The target is ribonuclease VapC from the Terrabacteria group.

Target sequence: MTDAQQAPTAFVDASAIVALVDRNDRSHDAAVAAYRGLQEAGYRLFTTNLVLAEVVQLLNDGTGAEVARQFLRDQHLAVYHATEEDEARAVAMVMTSRSTRGLSYTDAVSLVVMEKLGVADAFVVDTTFLAEAN

Starting minibinder sequence: SKFRAIQAMSDENGKASMAASIGKEGEKPKLFGVPEDKDLIRALIELVKARPDISEEDKKLIVELLEEKLAQ

The predicted pose of the binder on its target:
């Protein structure tokens, strides 16, 4: 008997990571509950190297450098490292984006990676980049 | 092109919390982390009903799932 079902996978966006790390974020409690629920449901969670860079910058600029350092020490998300091909596709996406708020390069890479890996679920607090994809 | 958002929902104290995977075009939601405590489930139903950023169709589907949990 072949089990065709695989463990579900979700991409974790910078907005969700910041909410998880910063206890004072408006969405902190909700993000923690969502994270726990996803783990209980057996989700494999991943992010990209570009998202990590963005999170460190956001924490440095907002919460503080010590929180950013602790995040780097403690984070255990699986990290997908974008390839040159992924980046080229993301550049093309940014160049053709019609979003008035602008699709960031990090978000474009996230969308490219999700499509490449067949991952439909994104754990987010800010849904802006999903609107561009859909 | 069919991505779903997994959105967290919580009351002010974090006691009534869950996540919902909400797709587009009427896709059935998935719920994660729904508490066993029935009073917390009832609070989540009210939270979902009050969300301005979730369509009425999705609210109905999420509430139906939570009500199924209450009946257990």
């Amino acid at each position: 008997m072949t089990d065709a079902q695989q463990a579900p996978t979700a991409f974790v966006d910078a907005s969700a990571i910041v909410a998880l790390v910063d206890r004072n974020d408006r969405s902190h409690d909700a993000a923690v509950a969502a994270y726990r629920g996803l783990q209980e449901a057996g989700y494999r969670l991943f992010t990209t190297n570009l998202v990590l860079a963005e999170v460190v910058q956001l924490l440095n600029d907002g919460t503080g450098a010590e929180v950013a350092r602790q995040f780097l020490r403690d984070q255990h998300l699986a990290v997908y490292h974008a390839t040159e091909e992924d980046e080229a596709r993301a550049v093309a996406m940014v160049m053709t984006s019609r979003s008035t708020r602008g699709l960031s390069y990090t978000d474009a890479v996230s969308l490219v990676v999700m499509e490449k890996l067949g991952v439909a679920d994104a754990f987010v607090v800010d849904t802006t980049f999903l609107a561009e994809a859909n | 092109s069919k991505f779903r958002a997994i959105q967290a929902m919580s009351d002010e104290n974090g006691k009534a919390s869950m996540a919902a995977s909400i797709g587009k075009e009427g896709e059935k939601p998935k719920l994660f982390g729904v508490p066993e405590d029935k009073d917390l489930i009832r609070a989540l139903i009210e939270l979902v009903k009050a969300r301005p950023d979730i369509s009425e169709e999705d609210k109905k589907l999420i509430v139906e799932l939570l009500e199924e949990k209450l009946a257990q």

All structures and binding effects described here come from computed models of the complex, not from measurement.

## Mutant 1: K24Y

K24Y, in a binder loop, ranks far worse than the starting design. K24 has no stable contact with the target, yet with tyrosine the model cannot place the binder reliably. The contacts do not explain this loss.

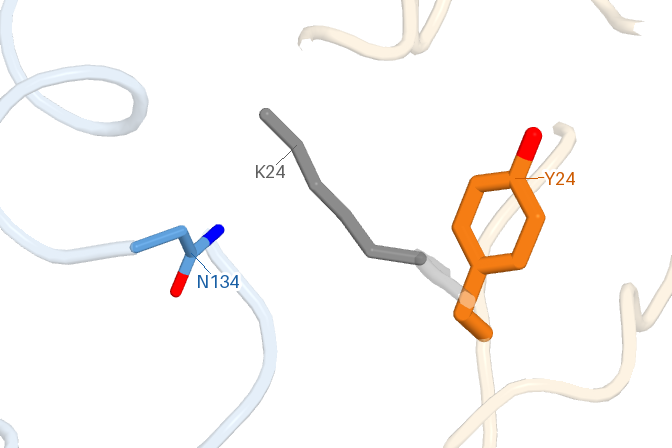
K24Y near target N134, overlaid on the earlier pose, with the old side chain gray, the new one orange and the target blue. In every panel, a dashed line is a polar contact in that particular model; the text follows the consensus of the predictions, so the two can differ.

## Mutant 2: G33R

The loop change G33R makes the design far less likely to bind, by the model. The glycine only grazes target G37, and the mutant has no dependable binding pose. Arginine may be too large here, or the loop may need glycine's flexibility.

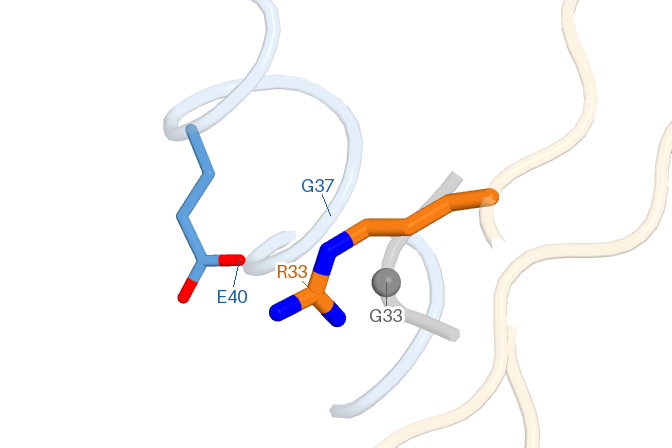
G33R overlaid on the earlier pose, beside target G37 and E40.

## Mutant 3: F3H

F3H is predicted to weaken binding. From a binder loop, F3 rests against target L111, M114, E115, A120, L130 and A133. Histidine keeps only M114, A120 and L130, and loses a backbone hydrogen bond to target N134. Its smaller, more polar ring probably suits this largely hydrophobic pocket less well.

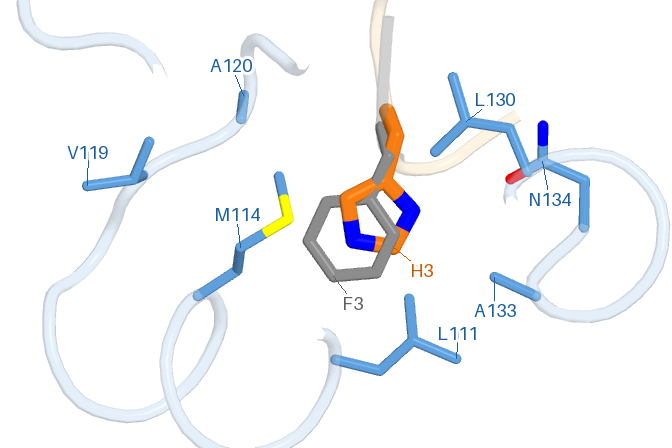
F3H among target L111, M114, A120, L130 and A133.

## Mutant 4: F32Y

F32Y, on the binder's third strand, ranks about level with the starting design. Either ring lies against target G37, L38, A41 and Y43. Tyrosine adds a hydrogen bond to Y43, while binder S21 loses one to target D121. The new bond may simply repay the cost of taking the hydroxyl out of water.

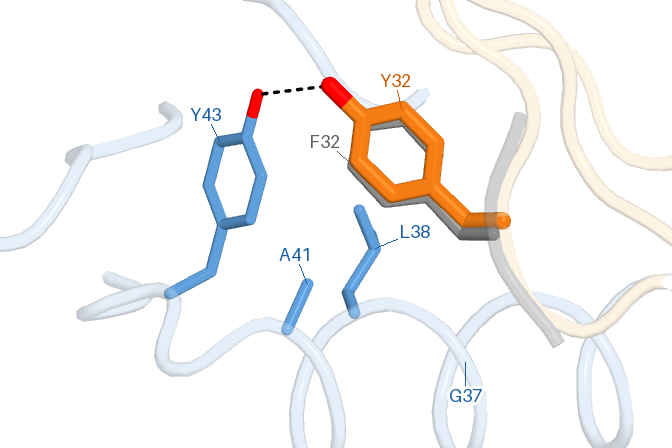
F32Y against target G37, L38, A41 and Y43.

## Mutant 5: M18V, S21K, F32Y

Together, M18V, S21K and F32Y leave predicted binding about the same. On the second strand, V18 gives up a light contact with target A33, while K21 forms a salt bridge with target D121 in place of serine's hydrogen bond. Both K21 and Y32 hydrogen-bond to target Y43. The combination brings no net gain, and the starting design remains the best design so far.

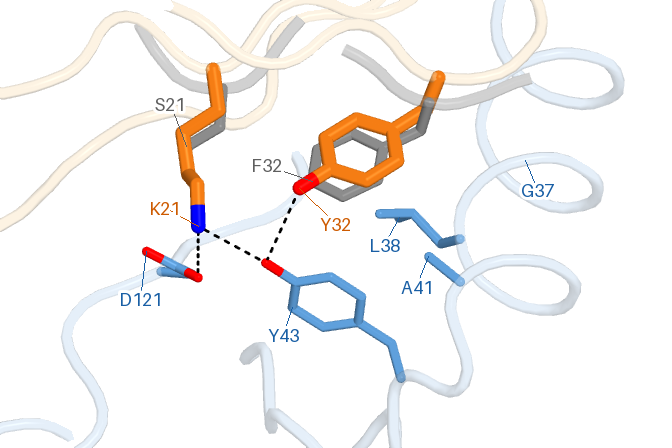
F32Y and S21K near target L38, Y43 and D121.

## Mutant 6: Q7V

Q7V, on the first strand, outperforms the starting design in silico and is carried forward. Glutamine brushes target V124 and T127, and valine extends this light contact to V125 and D126. Binder A8 gains a backbone hydrogen bond with target V124, and binder R4 and S10 settle against target D121 and D29, respectively, although S21 loses its bond to D121. Valine favors extended backbones, so it may steady the pairing between binder and target strands.

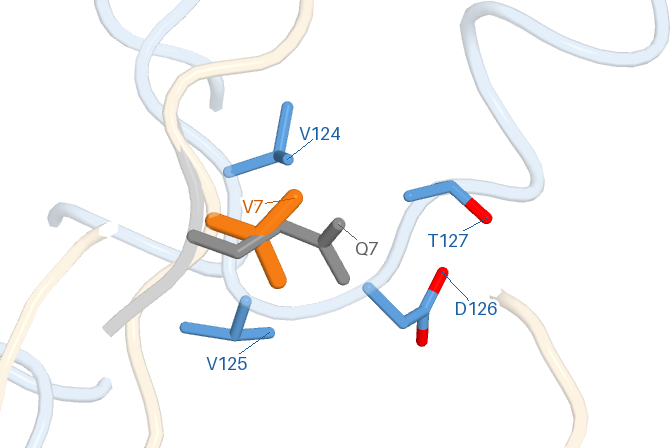
Q7V alongside target V124, V125, D126 and T127.

## Mutant 7: K2E

K2E ranks about the same as the best design so far and is not kept. This loop lysine skims target A120 and N134, and glutamate skims only A120. Such marginal contact may be why reversing the charge matters little.

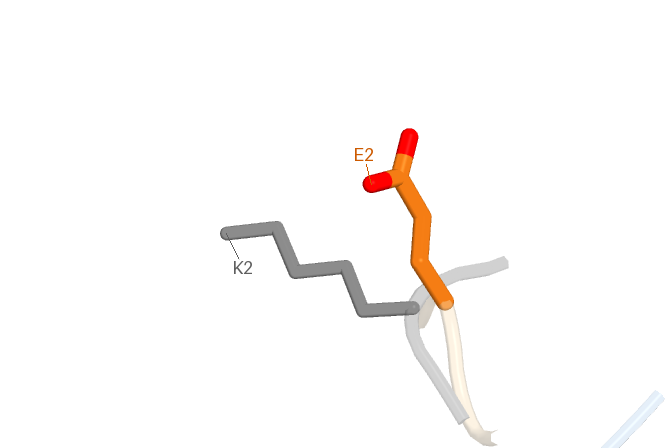
K2E, with no target residue near enough to draw.

## Mutant 8: D53Y

D53Y is predicted to weaken binding greatly. Although it lies near the like charge of target D126, this loop aspartate fits against D126 and T127 and hydrogen-bonds to both the backbone and side chain of T127. Tyrosine retains only the bond made by its own backbone. The site appears to favor a short hydrogen-bond acceptor.

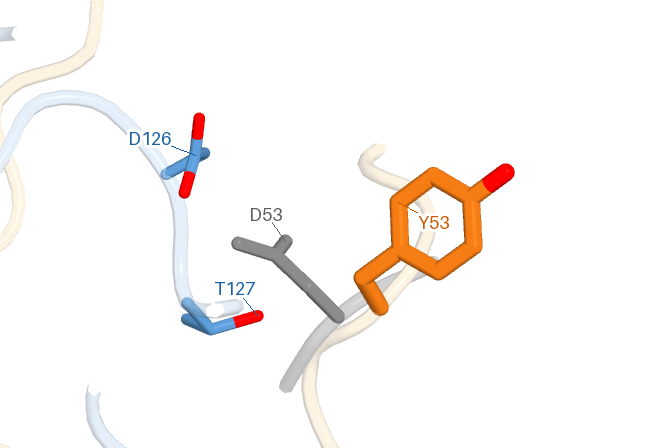
D53Y beside target D126 and T127.

## Mutant 9: M18A

With M18A, the design underperforms in silico. Alanine loses methionine's glancing contact with target A33, and binder D53 no longer packs against target T127. Valine also loses the A33 contact in mutant 5 without a net penalty, so the cause may be indirect, perhaps poorer support for the binder's sheet.

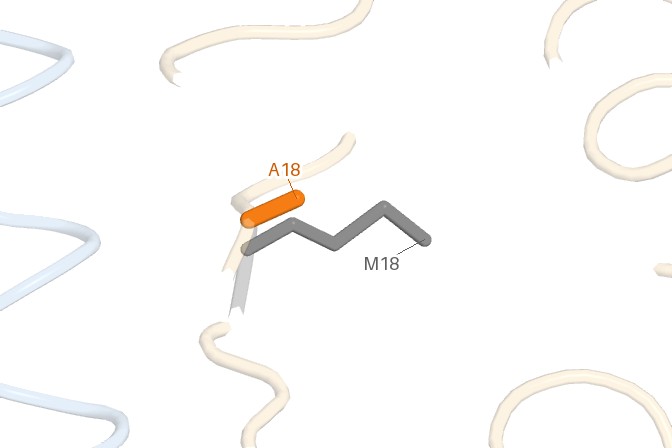
M18A, with no target residue close enough to show.

## Mutant 10: A8V

A8V, on the first strand, ranks worse. Valine keeps alanine's contact with target A30 and backbone bond with V124, and also reaches S27 and A31. Neighboring contacts shift, however: binder I6 trades target Y43 and D121 for F123, and binder S10 trades target D29 for R26. The added bulk seems to nudge the strand out of its preferred position.

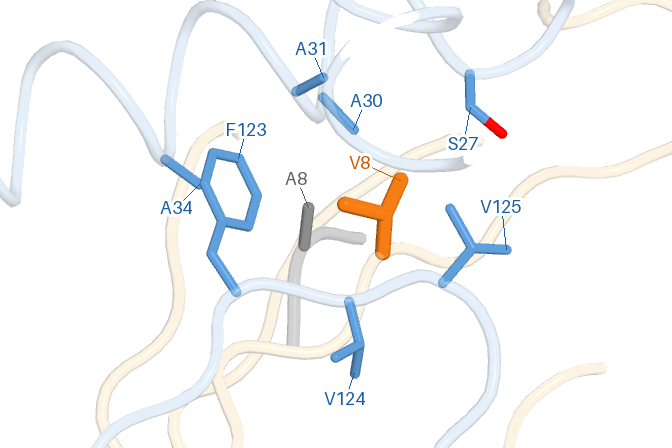
A8V among target S27, A30, A31, F123 and V124.

## Mutant 11: S17A

S17A, on the second strand, makes the design more likely to bind, by the model, and joins Q7V in the best design so far. Serine lightly touches target D29, A30 and A33, and alanine only D29 and A33. Removing a hydroxyl with no hydrogen-bond partner on the target may help. So may an indirect effect, as binder D53 no longer has its charge close to that of target D126.

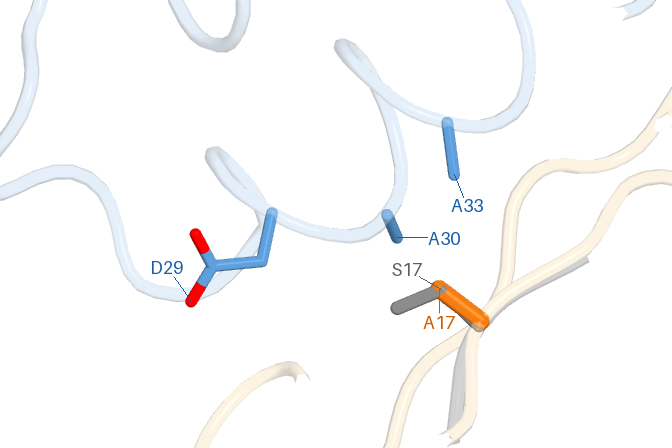
S17A facing target D29, A30 and A33.

## Mutant 12: F3S, A8Q, F32W

Combining F3S, A8Q and F32W gives a design that ranks far worse. Binder S3 leaves the hydrophobic pocket almost empty, just grazing target A120. Q8 reaches target A31, F123 and V125 but loses the backbone bond with V124. W32 moves off target L38, A41 and Y43 toward A33 and A34. Each disturbance could contribute, and their shares cannot be separated.

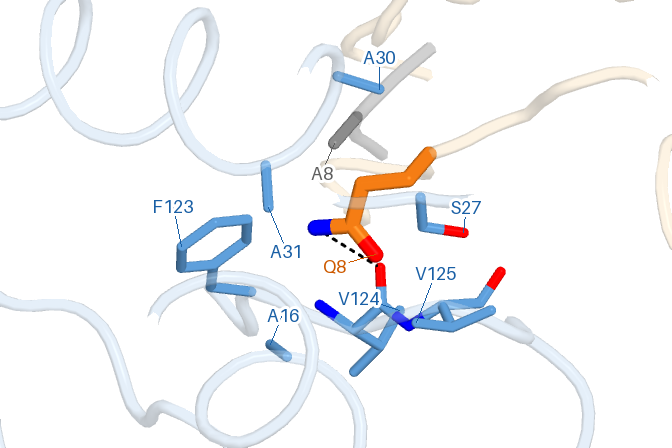
A8Q among target A30, A31, F123, V124 and V125.

## Mutant 13: N13W, R51L, D53K

The loop changes N13W, R51L and D53K together are predicted to weaken binding. Binder position 13 stays in faint contact with target D29. R51 and D53 hydrogen-bond to the target backbone at V125 and T127, respectively, whereas neither replacement holds a stable contact. Losing these polar anchors is a plausible cause, though no change is isolated.

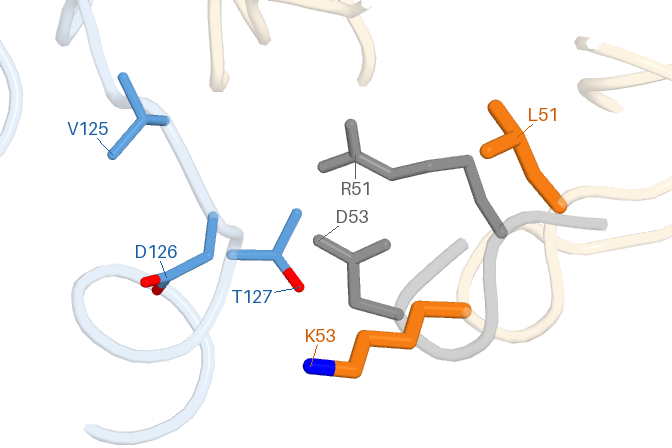
D53K and R51L near target V125, D126 and T127.

## Mutant 14: F32Y

On the design carrying Q7V and S17A, F32Y makes little difference in silico and is not kept. Tyrosine again preserves the ring's packing and adds a hydrogen bond to target Y43. An extra hydrogen bond need not improve an interface.

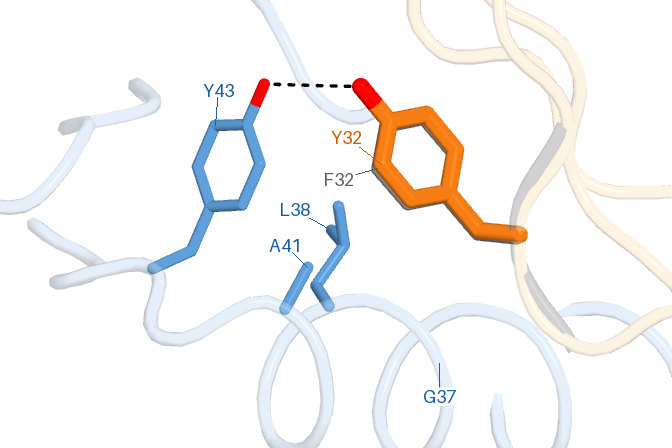
F32Y beside target G37, L38, A41 and Y43.

## Mutant 15: F3Q

By the model, the F3Q mutant is less likely to bind. Of phenylalanine's contacts with target L111, M114, A120 and L130, glutamine retains only L130. A salt bridge between binder K2 and target E115 also disappears. As with histidine, a polar side chain seems a poor match for this pocket.

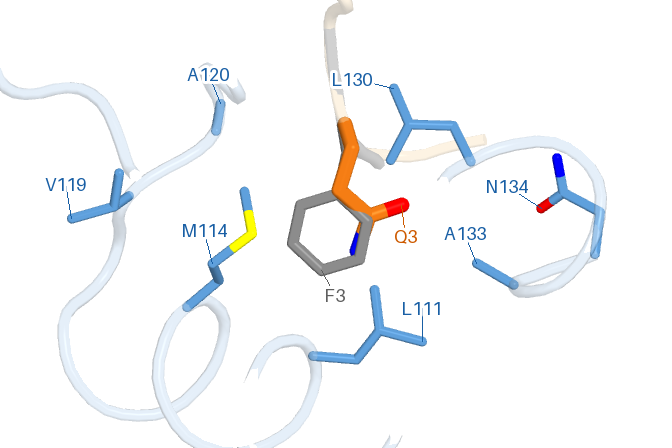
F3Q among target L111, M114, A120 and L130.

## Mutant 16: S1T

S1T leaves the ranking essentially unchanged and is set aside. At the binder's N-terminus, either residue only brushes target N134. Binder D53 gains a hydrogen bond to target T127, without evident benefit.

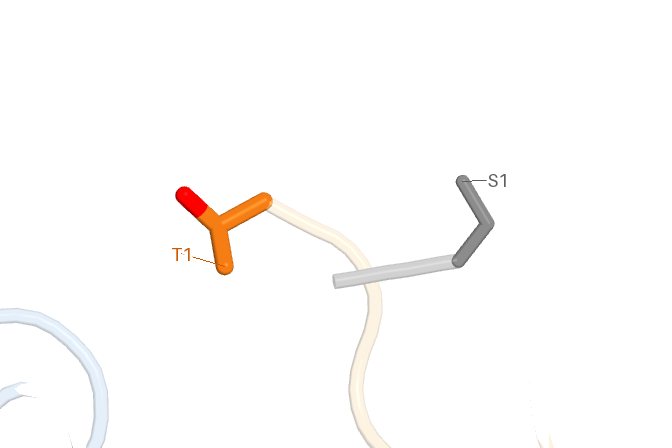
S1T, with the old binder overlaid on the new pose and no target residue near enough to draw.

## Mutant 17: F3R, M9L, S10I

The mutant with F3R, M9L and S10I underperforms by a wide margin in silico. Beforehand, binder F3 fills the hydrophobic pocket, while on the first strand M9 grazes target A30 and S10 rests on D29 and A30. Afterward, the model finds no reliable arrangement of the complex. A charge in the pocket is a reasonable suspect, but the other changes may contribute.

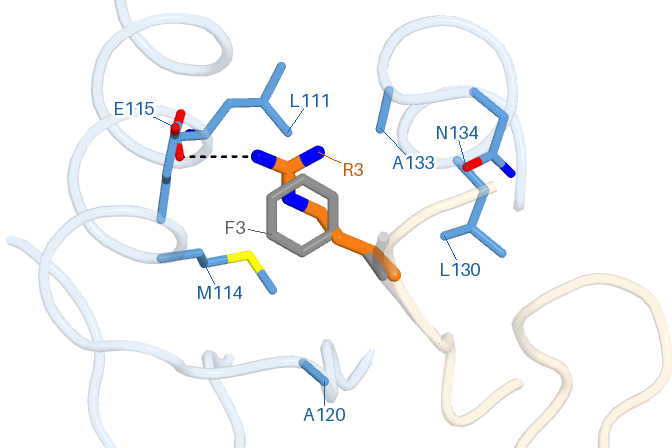
F3R with target L111, M114, E115, A120 and L130.

## Mutant 18: M18F, I22V, F32Y

M18F, I22V and F32Y together are predicted to strengthen binding, and all three are carried forward. On the second strand, F18 touches target A33 as lightly as methionine does, and V22 gains a faint contact with target T127. Y32 adds its hydrogen bond to target Y43. These small differences do not clearly explain the gain, which may involve packing within the binder.

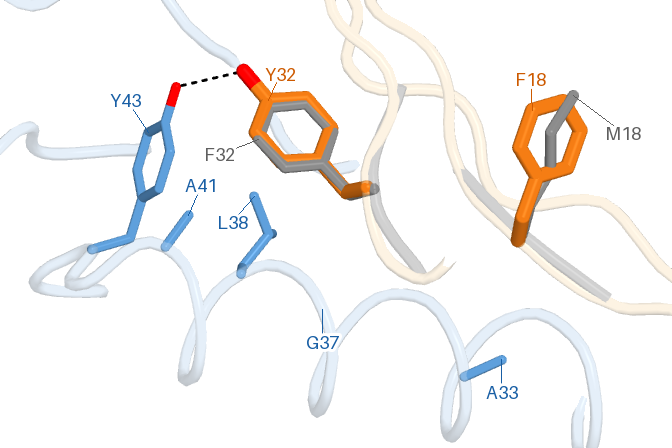
F32Y and M18F near target A33, G37, L38, A41 and Y43.

## Mutant 19: Y32F

The reversal Y32F ranks about level with the best design so far, which keeps its tyrosine. Phenylalanine loses the hydrogen bond to target Y43 but covers the same surface. The preceding gain therefore probably comes from M18F, I22V or both.

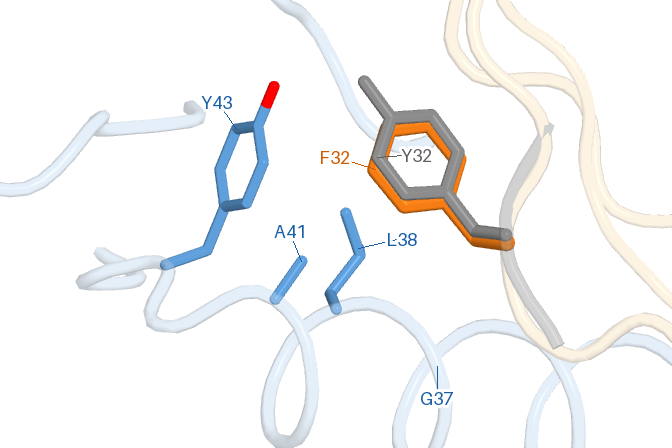
Y32F against target G37, L38, A41 and Y43.

## What the predictions favor

The best design overall is mutant 18, which carries Q7V, S17A, M18F, I22V and F32Y. It ranks far better than the starting design, and its interface is predicted with confidence.

Final sequence: SKFRAIVAMSDENGKAAFAASVGKEGEKPKLYGVPEDKDLIRALIELVKARPDISEEDKKLIVELLEEKLAQ

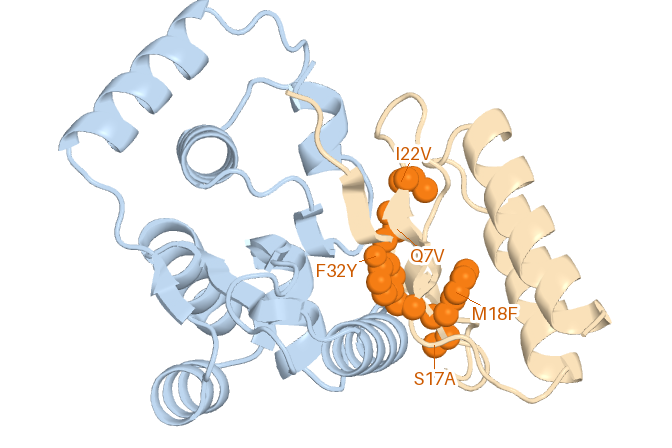
The final complex, with the target pale blue, the binder pale orange and side chains that differ from the start as orange spheres.

The predictions favor a binder strand whose R4, I6 and A8 pair with the target backbone at A120, A122 and V124, with R4 also forming a salt bridge to target D121. Valine suits binder position 7, and small alanines suit 8 and 17. Phenylalanine at 18 and valine at 22 are favored as a pair, though neither is tested alone.

Hydrophobic side chains flank this pairing. Binder F3 fills the pocket around target L111, M114 and L130, while I6 and either phenylalanine or tyrosine at 32 cover target L38 and Y43. Binder R51 and D53 supply hydrogen bonds to the target loop at V125 and T127.

The models disfavor polar residues at binder position 3, added bulk at 8, alanine at 18, tyrosine at 24, arginine at 33 and loss of the aspartate at 53. Extra polar contacts around target Y43 and D121 bring no predicted gain by themselves.